The target was the lactose-specific EIIA component of the Lactococcus phosphotransferase system, and the starting design was a 90-residue minibinder.

Target sequence: MANSEVVSFQLISIAGDAMGKLFEAMEASKKCEMTQAHALVQEGKALLNDAHNAQTSLLVADANGEKTDVNVLLIHAQDTLMNTVLAETFVNEMIALNDRINQLEAKLEKLGE

Starting design: VSAEDLEGLSPEERRRREIELMAEAAVEVLDEMRAAGKPLSMMDYVYAWARVLLEFGKSEAEIRRQALALGGLEVDEADFRRAYRRAMSQ

Backbone model:
Amino acid sequence: MANSEVVSFQLISIAGDAMGKLFEAMEASKKCEMTQAHALVQEGKALLNDAHNAQTSLLVADANGEKTDVNVLLIHAQDTLMNTVLAETFVNEMIALNDRINQLEAKLEKLGE
Amino acid sequence: VSAEDLEGLSPEERRRREIELMAEAAVEVLDEMRAAGKPLSMMDYVYAWARVLLEFGKSEAEIRRQALALGGLEVDEADFRRAYRRAMSQ
């Protein structure tokens, strides 16, 4: 039986690392560093896959009738994970918007020559 | 966590092992608090996590982000500052 608090802290840690990568990606895109921004998003996505695998282990244990201690910490861990999954979607959109802004700024600079 | 615990691991394996060790350490902090006979609150979970992140050398900014995310709507900035100061005094 997996300890739900250990899994909960594992999920919280992984989600936190993933969110950190997503914010770094957004900052890189503001500096026109688009290759780095996309690489950072992929790193965050890989971390979220690791969290999904940990979550799946709890679901398999529950489906097999094993006692799983669901508590407030696990609920918050799931909320944190889902927020980070949603953040990936928004960060991808923000990177795309920053790319358009960077290209428009380059065109304006060229026109003012 | 010692260098021997992480020896020979790829960067990805090292990260996964560190996460396991941090999670186990946080539960140990919670178990110590339970042994004192008090029911635990969300603030106790936030404190335990902040303490472990600090012990593992995470930056204040990273600790803040993870602590506030864990606490959700139940923990605000002032609550985090109290937990962080308590962790620093360990």

Every structure and binding effect described here was inferred by computation, not observed.

The binder laid three helices against a largely helical surface. From its first helix, I19 rested on target Q10, S13 and I14, while A23, A26, V27 and L30 surrounded target F9. On either side, binder R16 and R34 formed salt bridges with target D50 and E5. From the second helix, M42 met target H76, Y45 met target L73, and W49 covered target F9, I12 and S13. The third helix brought R65 against target M19 and F23, and the backbone of binder L70 and the loop residue E74 hydrogen-bonded to target H76. Each mutant was built from, and compared with, the best design so far, called the working design.

It seemed that R34K and Y45V, when placed in the starting design, were highly unfavorable to predicted binding. Lysine preserved the first helix's salt bridge to target E5. On the second helix, valine touched target F9 but no longer reached target L73, so the loss of tyrosine's long aromatic side chain was the likelier cause.

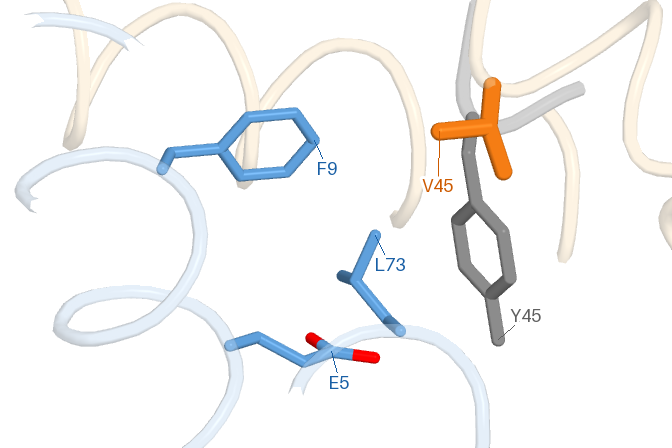
Y45V near target E5, F9 and L73, with the old side chain in gray, the new one in orange and target residues in blue. Throughout, dashed lines are the polar contacts of just the one model drawn; the description keeps to bonds found in a majority of the models.

With V27L and R65Q, affinity was expected to decrease. Leucine stayed against target E5 and V6 but left F9. Glutamine kept arginine's hydrogen bond to the backbone of target G16 but gave up target M19 and F23. Both changes thus shed hydrophobic contact, which new hydrogen bonds elsewhere apparently did not repay.

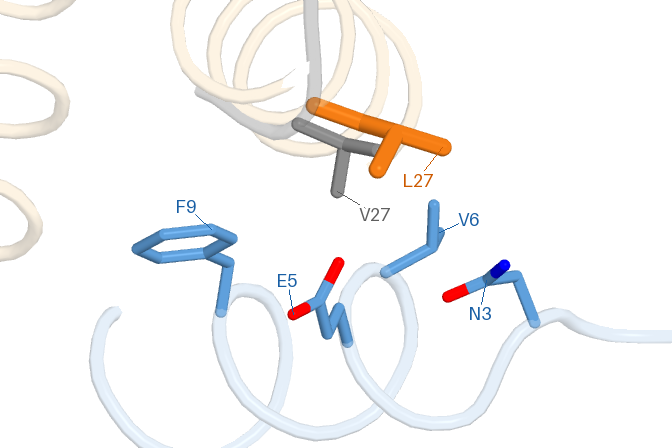
V27L beside target E5, V6 and F9.

Modelled binding after I19V and L30V was better than that of the working design. Each valine retained its predecessor's partners, target Q10, S13 and I14 at position 19 and target F9 at position 30. Binder Y45 also gained a hydrogen bond to target E5. The shorter side chains may have let the first helix settle more comfortably. This mutant became the working design.

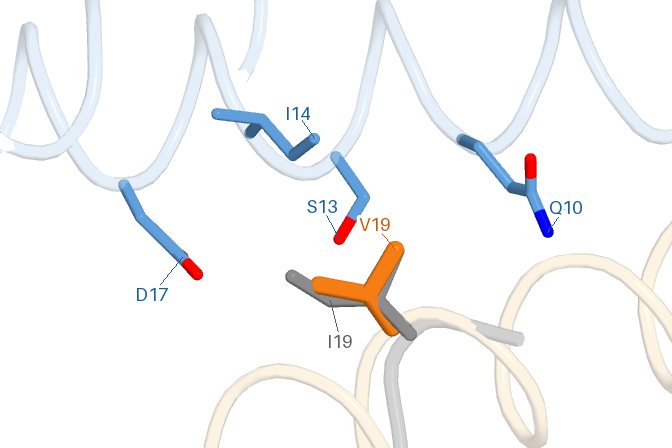
I19V beside target Q10, S13 and I14.

V19R and R34F together appeared strongly unfavorable in the prediction. The new arginine paired with target D17, but binder R15 lost its hold on target L47 and a salt bridge it had been making to target D50. Phenylalanine, being uncharged, could not replace the bridge to target E5. The new ion pair evidently did not make up for these losses.

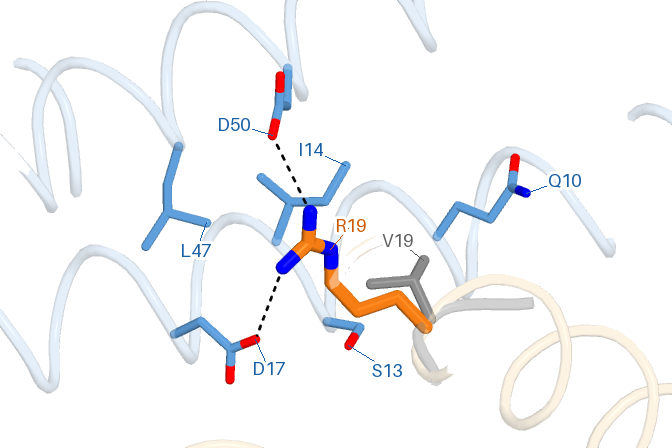
V19R among target S13, I14, D17, L47 and D50.

Given V19I and E74G, computed affinity fell sharply. Isoleucine restored the original residue and touched the same target residues as valine. Glycine removed the loop's hydrogen bond to target H76 and would also make the backbone more flexible, so E74G was the more plausible source of so large a drop.

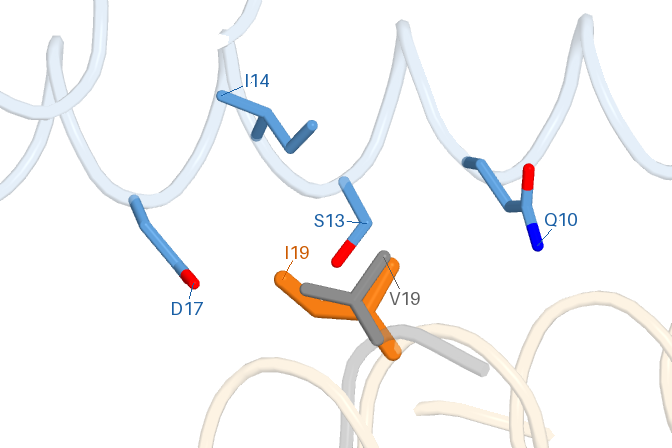
V19I beside target Q10, S13 and I14.

Binding after R15W and V30E was predicted to be far worse than that of the working design. No reliable bound arrangement emerged, so the new contacts were unknown. Tryptophan removed the charge that had paired with target D50, and glutamate put a charge where valine had met the ring of target F9. Either could have been disruptive.

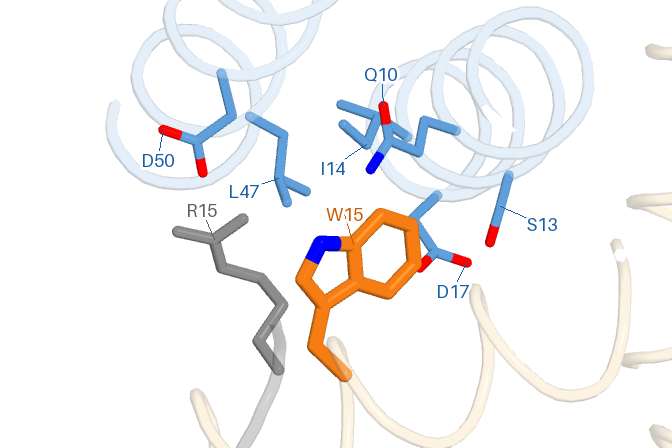
R15W with target I14, D17, L47 and D50.

It seemed that W49N and R65L, introduced together, were very unfavorable to modelled binding. Leucine still lay against target F23 and added M19. Asparagine, however, retained only target F9 from the patch that tryptophan had covered, leaving I12 and S13. A small polar side chain was probably a poor substitute for a broad ring in the middle of the interface.

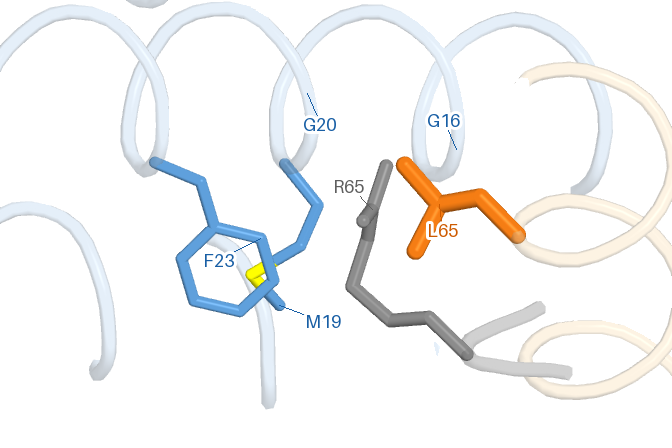
R65L near target G16, M19 and F23.

With M22L and R34K, affinity was expected to stay about level. Residue 22 only grazed target S13, whether methionine or leucine, and lysine maintained the salt bridge to target E5. Neither change was kept, but this tolerance of lysine strengthened the case against Y45V in the first mutant.

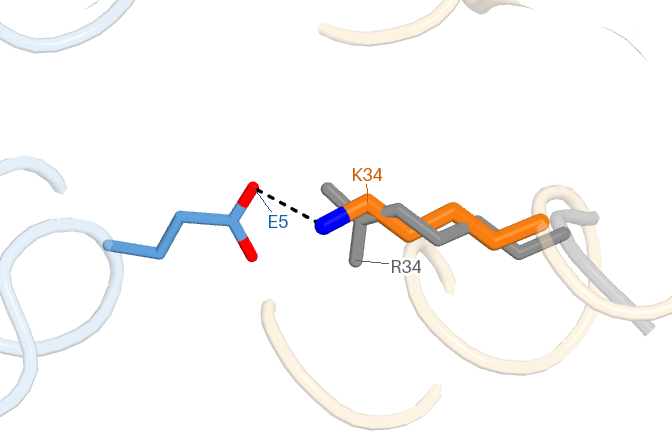
R34K beside target E5.

Computed binding after A23F and M42W was much poorer than the working design's, and the complex could not be modelled with confidence. Binder A23 had sat close against the target helix bearing F9 and Q10, and M42 against target H76. Large rigid rings may simply have lacked room at one or both sites.

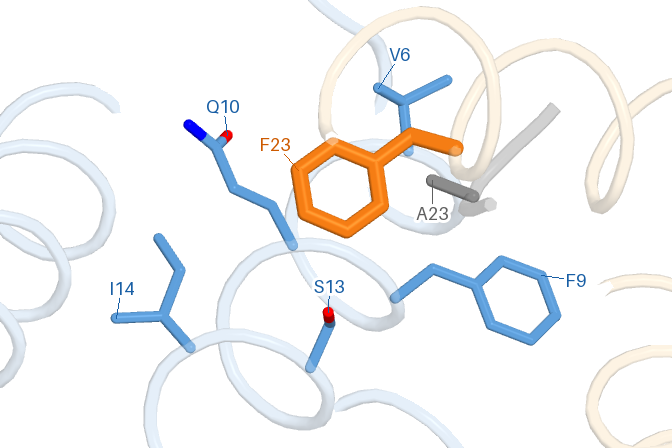
A23F facing target V6, F9 and Q10.

M22L and M42I, when placed in the working design, appeared favorable to predicted binding. Leucine again only brushed target S13, and isoleucine took over methionine's contact with target H76, so the contacts did not explain the gain. The earlier neutral result with M22L pointed toward M42I, whose less flexible side chain may have suited the histidine ring. Both changes passed into the new working design.

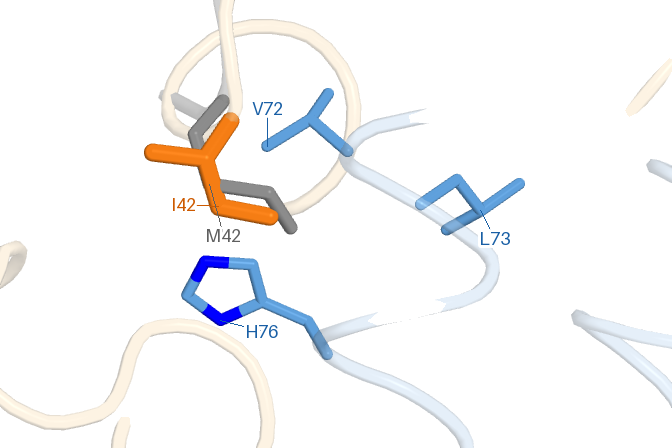
M42I near target V72, L73 and H76.

With Y45V and Q66K, modelled affinity decreased steeply. On the third helix, lysine traded glutamine's contact with target G16 for a hydrogen bond to target S13 and a salt bridge to target D17. Valine kept target F9 but lost the tyrosine's contacts with target V72 and L73 and its hydrogen bond to E5. The added polar bonds seemed unable to compensate.

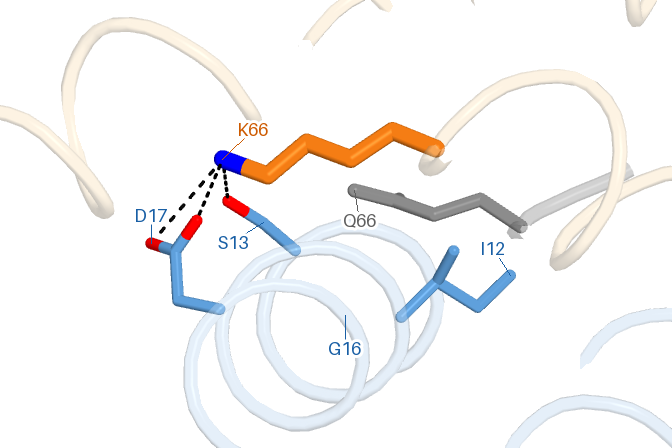
Q66K near target S13, G16 and D17.

Binding after E20D and E74F was predicted to fall far below that of the working design. Aspartate gained a hydrogen bond to target Q10, which glutamate had scarcely reached. Phenylalanine leaned on target H76 but could not hydrogen-bond to it, and binder I42 lost that histidine too. As with E74G, the result suggested that the loop needed a polar partner for target H76.

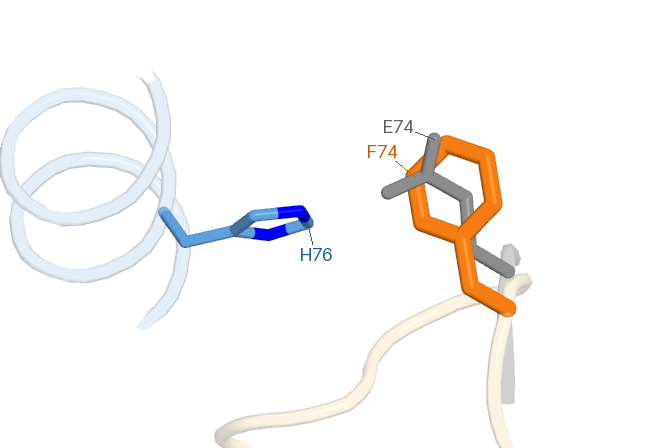
E74F beside target H76.

A26E and E74W likewise entered as a pair, and seemed highly unfavorable to computed binding. Glutamate placed a charge against target F9, where alanine had offered a methyl group, and binder V30 lost touch with that ring. Tryptophan lay against target H76 without glutamate's hydrogen bond. Both changes gave reasonable grounds for the decline.

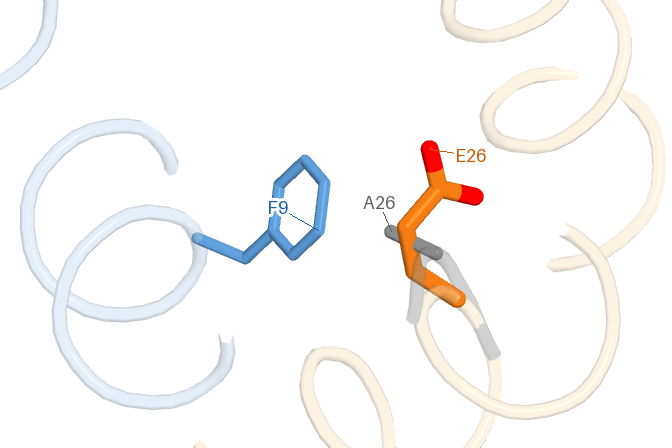
A26E beside target F9.

Following R15A and Y45M, expected affinity dropped greatly, and no dependable placement of the binder was found. Alanine could neither span to target L47 nor pair with target D50. Methionine, though hydrophobic, lacked the ring that had met target F9, V72 and L73 and the hydroxyl that had bonded to target E5. Their separate effects could not be resolved.

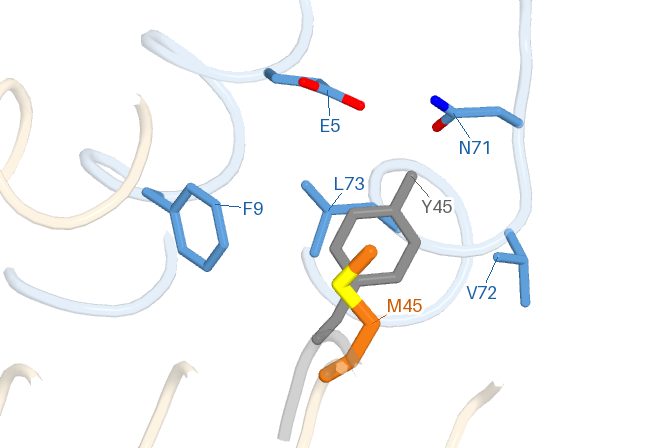
Y45M laid onto the earlier design's pose, with target E5, F9, V72 and L73.

Modelled binding after L53V and L70V was far weaker than the working design's. Residue 53, on the second helix, made no lasting target contact in either form, though it may have supported the fold. Valine at position 70 preserved the backbone hydrogen bond to target H76, but its side chain met target F9 instead of I12 and H76. Leucine's extra length probably fitted that space better.

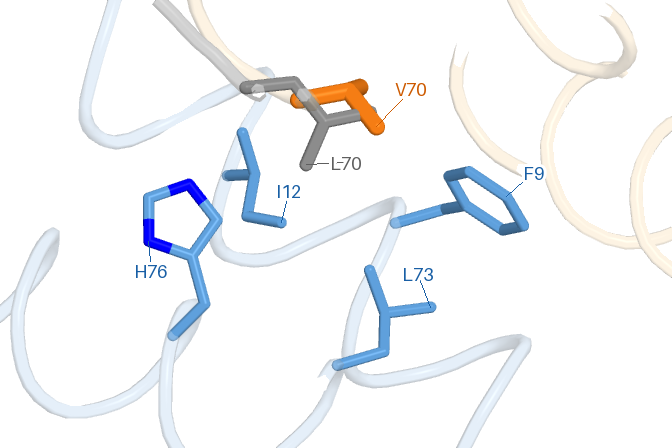
L70V with the old binder laid onto the new pose, near target F9, I12 and H76.

It seemed that V30L and Y45V, when placed in the working design, were strongly unfavorable to predicted binding. Leucine, the original residue at position 30, still touched target F9. Valine at position 45 only skimmed that ring and lost target E5, V72 and L73. Y45V had now accompanied large losses with different partners, which argued that the tyrosine itself mattered.

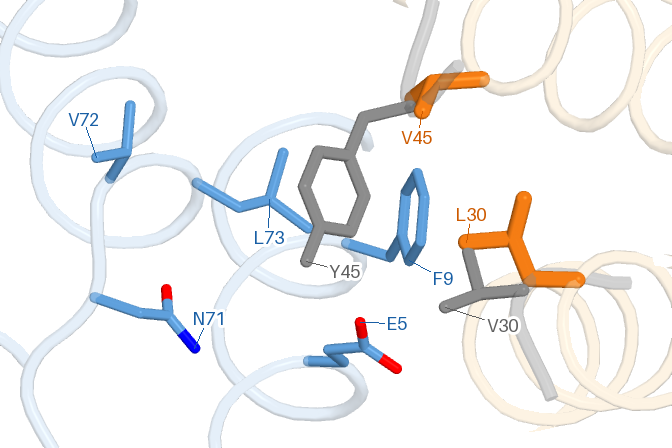
Y45V and V30L around target E5, F9, V72 and L73.

With A23W and A26W, computed affinity decreased drastically, and the binder's position became uncertain. Both alanines had faced target F9 at close range. As with A23F, the likely explanation was that bulky rings prevented the first helix from approaching the target.

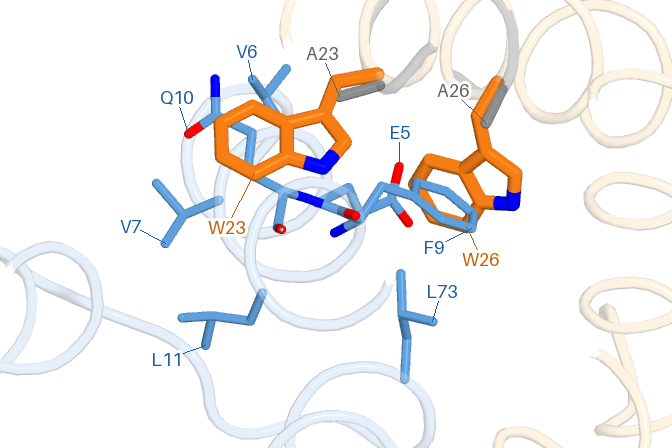
A23W and A26W laid onto the earlier design's pose, near target V6, F9 and Q10.

Binding after A69T and G71S was predicted to be worse than that of the working design. Threonine added contacts with target I12, A15 and G16, and its backbone hydrogen bond moved from target T80 to H76. Serine, like glycine, hardly met target H76. Meanwhile binder V19, I42 and Y45 lost target S13, H76 and V72, respectively, so a snugger third helix may have come at the others' expense.

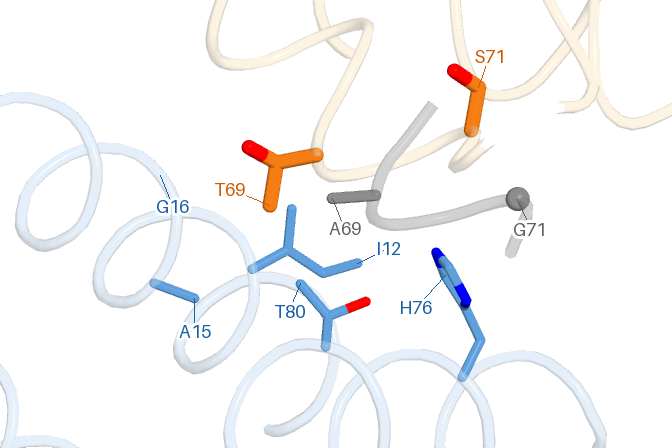
A69T and G71S near target I12, A15, G16, H76 and T80.

R16Y and V27I appeared unfavorable to modelled binding. Residue 16 had no persistent target contact in the working design and gained none as tyrosine. Isoleucine kept valine's contacts with target E5, V6 and F9, but binder A23 lost target F9. The extra methylene group may have nudged the helix outward, although the contacts gave no firm explanation.

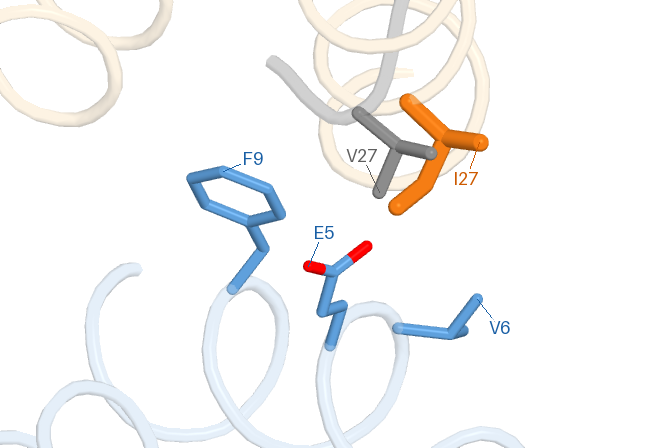
V27I beside target E5, V6 and F9.

The best design overall therefore carried I19V, M22L, L30V and M42I. It was predicted to bind better than the starting design, through a confidently modelled interface.

Final design: VSAEDLEGLSPEERRRREVELLAEAAVEVVDEMRAAGKPLSIMDYVYAWARVLLEFGKSEAEIRRQALALGGLEVDEADFRRAYRRAMSQ

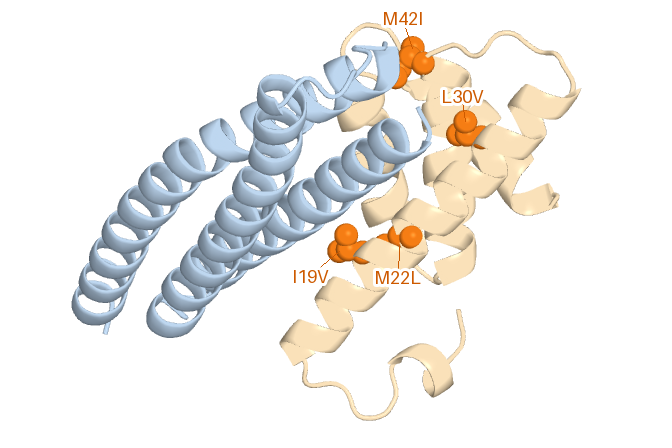
The final complex, with the target in pale blue, the binder in pale orange and side chains that differ from the start as orange spheres.

For this target, the predictions favored compact nonpolar side chains along the binder's first helix: valine at 19 against target Q10, S13 and I14, and alanines at 23 and 26 with valines at 27 and 30 around target F9. From the second helix they favored large aromatics, with Y45 reaching target E5, F9, V72 and L73, and W49 covering target F9, I12 and S13. Target H76 was best served by binder I42, L70 and the hydrogen-bonding E74. At the edges, the preferred designs had R15 near target D50, arginine or lysine at 34 near target E5, and the long side chain of R65 against target M19 and F23.

Because changes came in pairs, these individual preferences remained inferences. The predictions argued against bulky rings in place of the first helix's alanines, acidic side chains against target F9, smaller residues at binder positions 45, 49 and 70, and loss of the glutamate at 74. They also gave no support to adding a salt bridge or hydrogen bond at the cost of established contacts.